# Reshaping a minibinder for a pentapeptide repeat protein

Exposed strands pose a double chemical problem: their backbones need hydrogen-bond partners, while nearby hydrophobic side chains need cover from water. This site, on a pentapeptide repeat-containing protein from Frankiaceae, presented both, with arginines around its margins.

Target sequence: MKRSVTVLGRPPTCDGVPRADLTGANLTDAWLINADLAGAQLTGATLTGARLDGTNLSTAMGLTAAQVAAARGDAWTRLPNDMQRPGSWPPYDPSVDLLVEGS

Starting minibinder, 63 residues: PPEVTFVFPYAGYVLILTFPAPDSERENLRLFRRYRRAFRRFVRESGLPPEEATRAFAERLAQ

All structures and binding outcomes here were predicted by computation, with no experimental measurements behind them.

Initially, the binder's first strand paired with the target backbone at Trp31, and its second ran along target Ser4, Thr6 and Leu8. Its first helix covered target Trp31 and Ile33, and its second met target Val7. Each round was compared with the working design, the best obtained up to that point.

## Round 1: Pro9→Ile and Thr18→Arg

The predicted effect of these substitutions, one in each strand, was positive. Ile9 kept proline's contact with target Leu37 but not with Ala35. Arg18 preserved backbone pairing with target Ser4 and added a hydrogen bond to the target's Asn26 backbone. That bond or isoleucine's preference for strands may have helped, and both substitutions entered the working design.

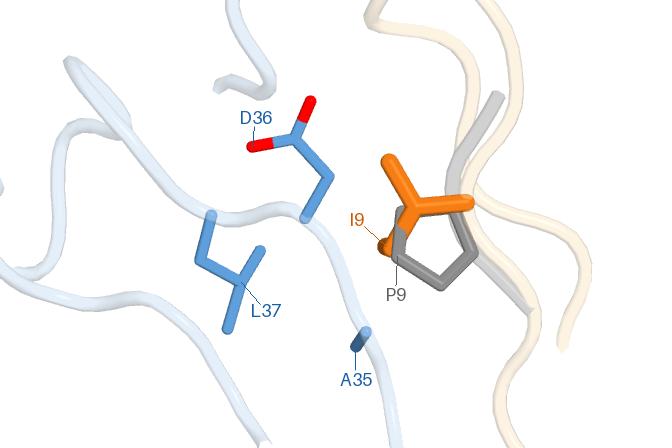
Pro9→Ile, with the old side chain gray, the new one orange, and target Ala35, Asp36 and Leu37 blue. Throughout, dashed lines are the polar contacts of just the one model drawn; the description keeps to bonds found in a majority of the models.

## Round 2: Pro2→Arg and Leu17→Ile

This pair was predicted to be tolerated, with no clear change. Loop position 2 had no lasting target contact with either residue. On the second strand, Ile17 retained target Arg3 and reached Val5, perhaps offsetting contacts lost by binder Val4 and Arg36. Neither substitution was kept.

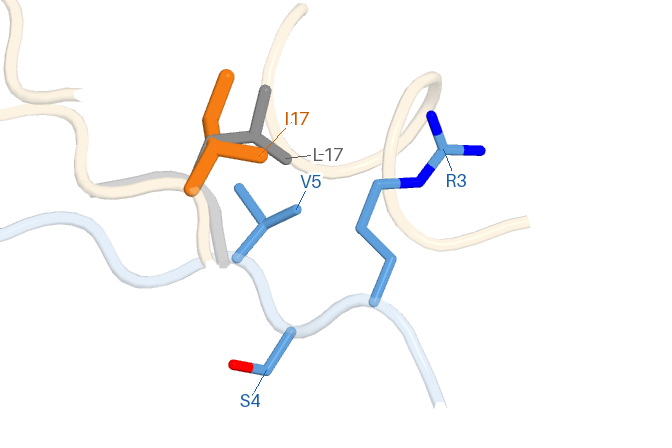
Leu17→Ile beside target Arg3, Ser4 and Val5.

## Round 3: Val14→Phe, Ile16→Tyr, Phe19→Glu and Arg33→Lys

Together these were computed to be strongly unfavorable and were discarded. No reliable bound arrangement emerged. On the binder's second strand, Val14 and Ile16 had lain against target Leu8, and Phe19 against target Arg3, while helical Arg33 had lacked a consistent partner. Aromatic rings at 14 and 16 may have crowded the paired strands.

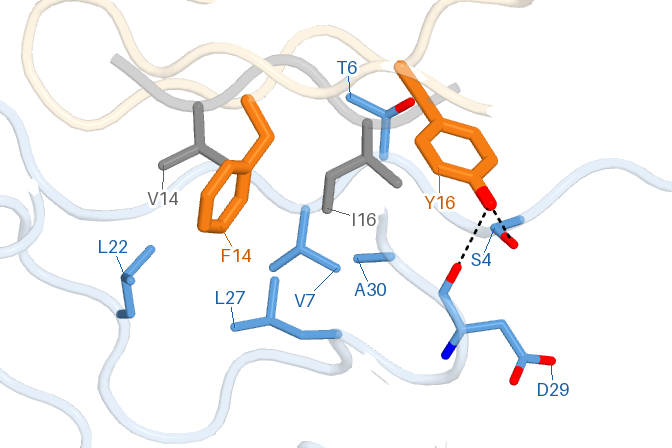
Val14→Phe and Ile16→Tyr among target residues including Thr6, Leu22 and Leu27.

## Round 4: Val7→Glu and Glu25→Ser

The variant scored far below the working design, which stayed in place, and its position on the target was uncertain. First-strand Val7 had touched target Leu32, and first-helix Glu25 had formed a salt bridge with target Arg51. Burying a carboxylate, removing that bridge, or both could explain the loss.

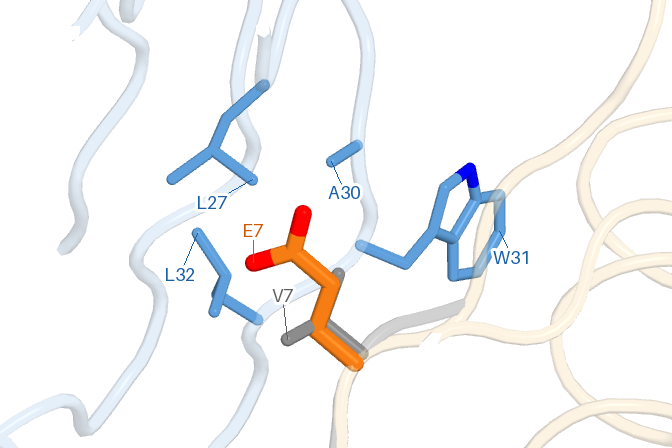
Val7→Glu overlaid on the earlier design's pose, near target Leu27, Ala30, Trp31 and Leu32.

## Round 5: Arg33→His and Arg55→Ile

Replacing an arginine in each helix had a negative predicted effect, so both arginines stayed. His33 only grazed target Ile33 and Asn34, and Ile55 gave up most of arginine's contact with target Val7. Binder Arg36 also lost its hydrogen bond to the target's Ile33 backbone, suggesting looser support from the helices.

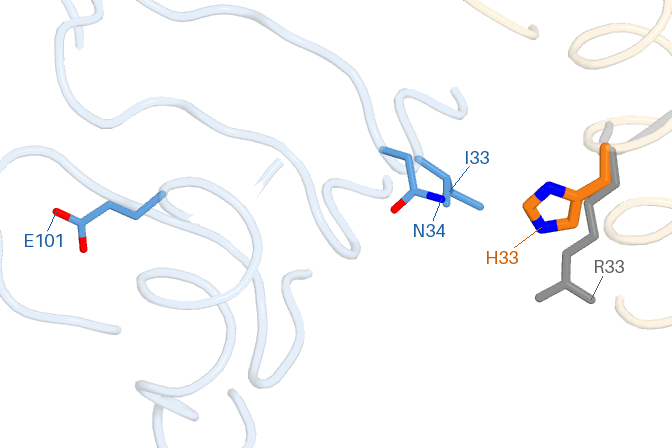
Arg33→His near target Ile33, Asn34 and Glu101.

## Round 6: Val7→Ile, Ala11→Asp, Arg18→Glu and Glu25→Asp

This set was computed to be neutral and was not adopted. Ile7 additionally reached target Leu27 and Ala30, loop residue Asp11 formed a salt bridge with target Arg10, and Asp25 maintained the bridge to target Arg51. Glu18 lost the bond to target Asn26. Gains and losses may have cancelled, so added contacts alone were a poor guide.

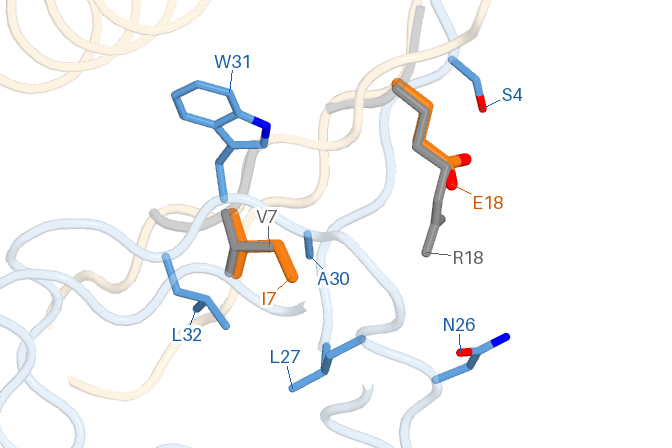
Val7→Ile and Arg18→Glu with target residues including Ser4, Asn26, Leu27 and Leu32.

## Round 7: Val7→Leu, Leu17→Met, Leu29→Phe and Leu61→Tyr

These substitutions were predicted to be severely damaging and were dropped. Leu7 gained target Leu27, and Met17 traded target Arg3 for Val5. In the helices, Phe29 still met target Trp31 and Tyr61 kept a backbone bond to target Arg3. Binder Arg36 lost its hydrogen bond, but the contacts did not explain so large a decline.

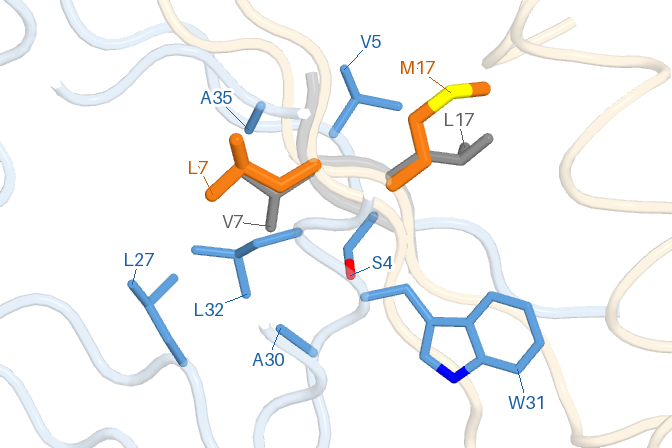
Val7→Leu and Leu17→Met with target residues including Val5, Leu27 and Leu32.

## Round 8: Ala11→Val and Pro20→Gly

The predicted effect was strongly negative, and the pair was set aside. The variant could not be placed reliably, although loop Ala11 had only brushed target Pro18, and second-strand Pro20 target Met1 and Lys2. The cause may have been conformational, since valine suits some turns poorly and glycine removes proline's rigidity.

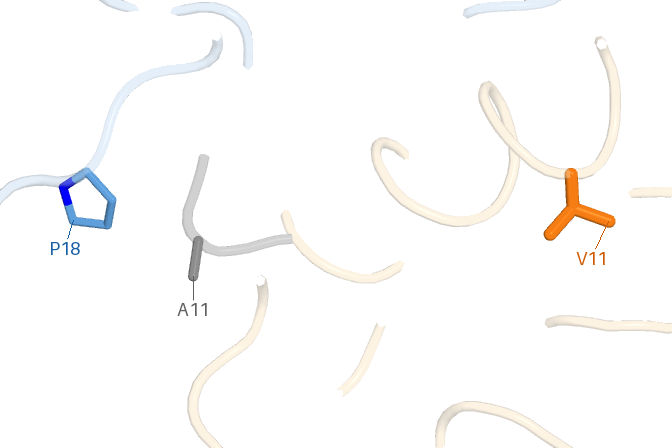
Ala11→Val overlaid on the earlier design's pose, beside target Pro18.

## Round 9: Ile9→Val, Ile16→Leu, Arg18→Pro and Leu29→Phe

This combination scored below the working design and was not retained. Val9 still met target Leu37, Leu16 shifted its packing from target Leu8 to Thr6, and Phe29 added target Ile33. Pro18 bonded to target Arg3 but lost backbone pairing with Ser4. Proline lacks an amide hydrogen, making interrupted strand pairing a plausible cost.

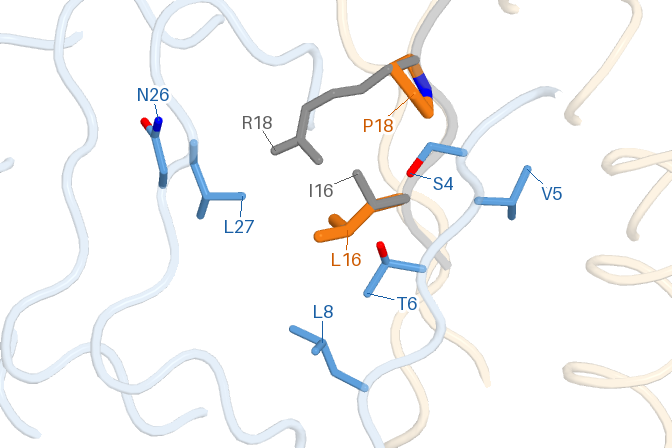
Ile16→Leu and Arg18→Pro along target residues including Ser4, Thr6 and Leu8.

## Round 10: Leu17→Val and Leu29→Phe

The two substitutions were computed to be unfavorable, and both leucines remained. Val17 touched target Val5 as well as Arg3, while Phe29 touched target Ile33 as well as Trp31. With the old partners preserved, the contacts offered no explanation.

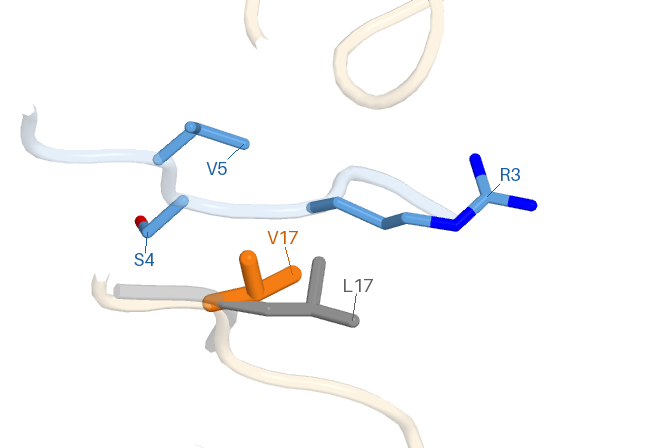
Leu17→Val next to target Arg3, Ser4 and Val5.

## Round 11: Ala11→Leu, Asn28→His, Leu29→Phe and Phe32→Tyr

These loop and first-helix changes were predicted to be damaging and were left out. Leu11 remained marginal to target Pro18. His28, Phe29 and Tyr32 all contacted target Trp31, and Tyr32 added a hydrogen bond to the target's Ile33 backbone. Binder Val4, however, lost target Trp31, possibly because larger side chains rearranged the packing around it.

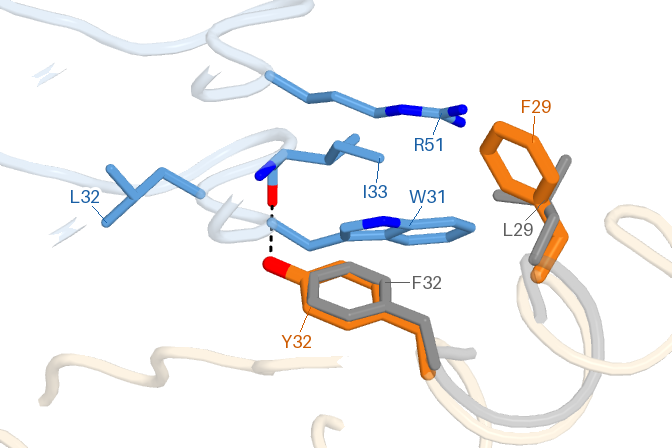
Phe32→Tyr and Leu29→Phe with target Trp31, Leu32, Ile33 and Arg51.

## Round 12: Asn28→Arg and Leu29→Tyr

This first-helix pair was predicted to be advantageous and joined the working design. Both positions still rested against target Trp31, and binder Val14 gained target Ala20. Arginine and tyrosine offer flat groups that may have covered the tryptophan better, although their contributions could not be separated.

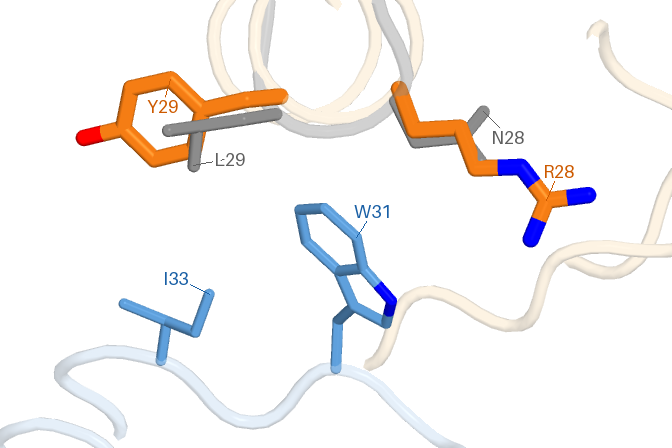
Leu29→Tyr and Asn28→Arg beside target Trp31 and Ile33.

## Round 13: Ala11→Gly, Leu15→Pro, Leu17→Ile and Phe32→Leu

The result scored far below the working design and was discarded. Gly11 and Pro15 made only glancing contacts, Ile17 exchanged target Arg3 for Val5, and Leu32 lost target Trp31. Binder Thr54 and Arg55 also lost target Val7. A proline within the second strand and reduced tryptophan coverage were both plausible causes.

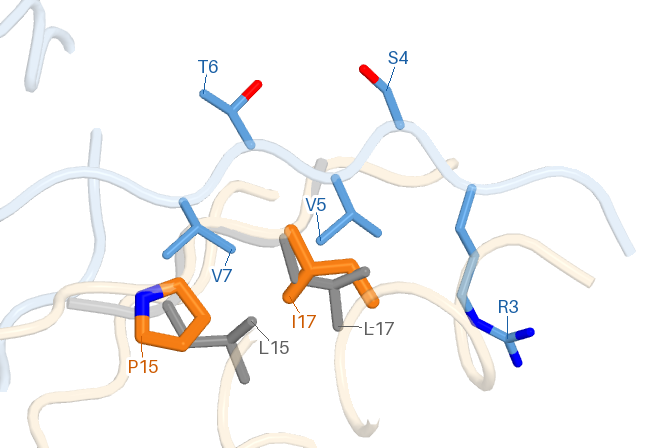
Leu17→Ile and Leu15→Pro along target Arg3 through Val7.

## Round 14: Val7→Met and Tyr29→Phe

These changes were computed to be highly unfavorable, and neither was kept. Met7 extended beyond target Leu32 to Leu22, Leu27 and Leu37, and Phe29 added target Ile33, while binder Val14 lost target Ala20. Methionine may have been too long to fit comfortably among the leucines, or tyrosine's hydroxyl may have mattered.

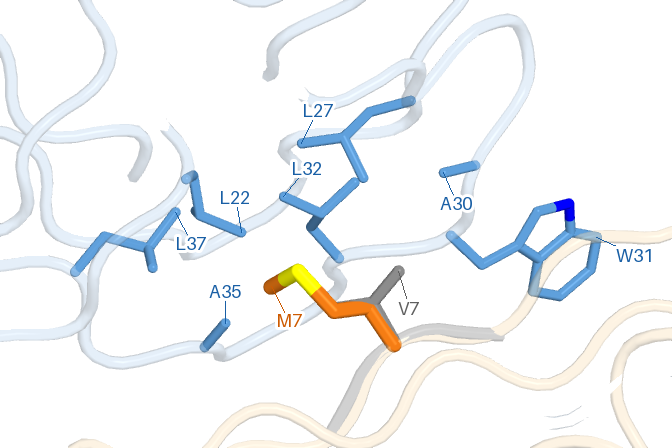
Val7→Met amid target residues including Leu22, Leu27, Leu32 and Leu37.

## Round 15: Tyr29→Arg and Leu61→Lys

Adding a basic residue to each helix had a negative predicted effect, leaving the working design unchanged. Arg29 kept target Trp31 and formed a salt bridge with target Asp53, but sat near target Arg51, where repulsion may have outweighed that gain. Lys61 retained its backbone bond to target Arg3, whereas binder Tyr35 lost its own bond to that residue.

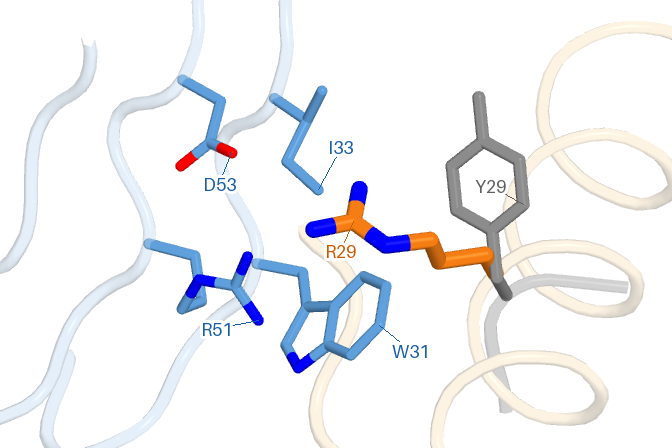
Tyr29→Arg with target Trp31, Ile33, Arg51 and Asp53.

## Round 16: Leu15→Glu and Arg18→Gln

This second-strand pair scored below the working design and was rejected. Gln18 paired with target Ser4 just like Arg18, which by then no longer bonded to target Asn26. Glu15 settled against target Val5, while binder Leu17 lost target Arg3 and binder Arg55 lost target Val7. Placing a charge against valine may have been costly.

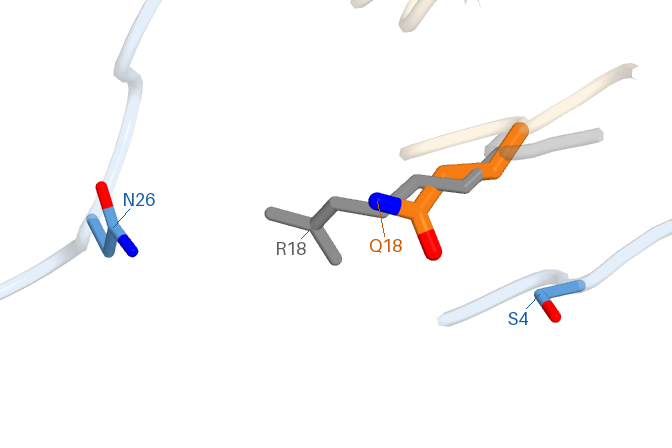
Arg18→Gln near target Ser4 and Asn26.

## Round 17: Val4→Leu, Ala11→Glu, Phe19→Val and Arg28→Gln

The combination was computed to be favorable and was carried forward. First-strand Leu4 and helical Gln28 maintained contact with target Trp31, Glu11 only skimmed target Pro18, and Val19 kept target Arg3 while releasing Met1. Elsewhere, binder Tyr29 gained a hydrogen bond to target Arg51, and binder Leu15 and Ala58 met target Val5. The benefit may have come from this overall settling, with no single substitution identifiable as its source.

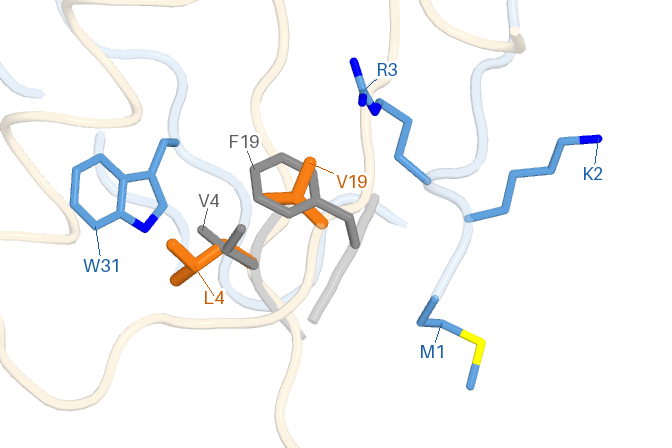
Phe19→Val and Val4→Leu with target Met1, Lys2, Arg3 and Trp31.

## The resulting design

The best design came from round 17 and scored far above the start in predicted binding. It carried Val4→Leu, Pro9→Ile, Ala11→Glu, Thr18→Arg, Phe19→Val, Asn28→Gln and Leu29→Tyr, and its interface was modelled with confidence.

Final sequence: PPELTFVFIYEGYVLILRVPAPDSEREQYRLFRRYRRAFRRFVRESGLPPEEATRAFAERLAQ

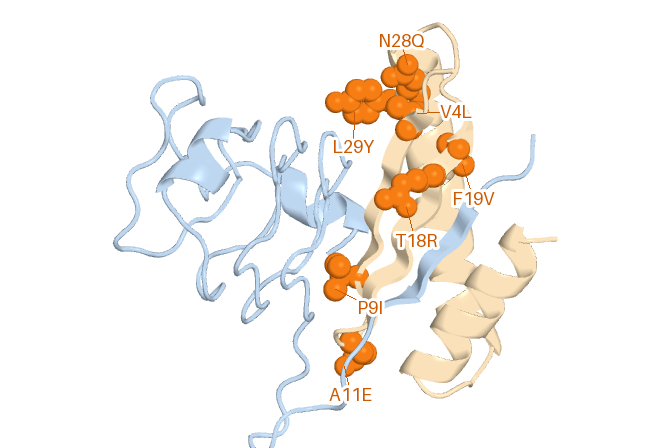
The whole final complex, with the target pale blue, the binder pale orange and side chains that differ from the start as orange spheres.

## What this target wants from a binder

The predictions favored intact backbone pairing: binder positions 5 and 7 with target Trp31, and 14, 16 and 18 with target Leu8, Thr6 and Ser4. Valine or isoleucine at 7, 9, 14 and 16 suited the target's leucines, while binder Thr54 and Arg55 covered target Val7.

Around target Trp31, they favored aromatic binder residues Phe6, Tyr29 and Phe32, supported by Leu4 and Gln28, with an acid at 25 facing target Arg51.

Because substitutions came in groups, the cautions remain inferences. The predictions disfavored variants with proline at 15 or 18, glycine at 20, aromatic bulk at 14 and 16, glutamate at 7 or 15, or leucine or methionine at 7. Arginine or phenylalanine at 29 likewise appeared only in lower-scoring variants, even when it added contacts.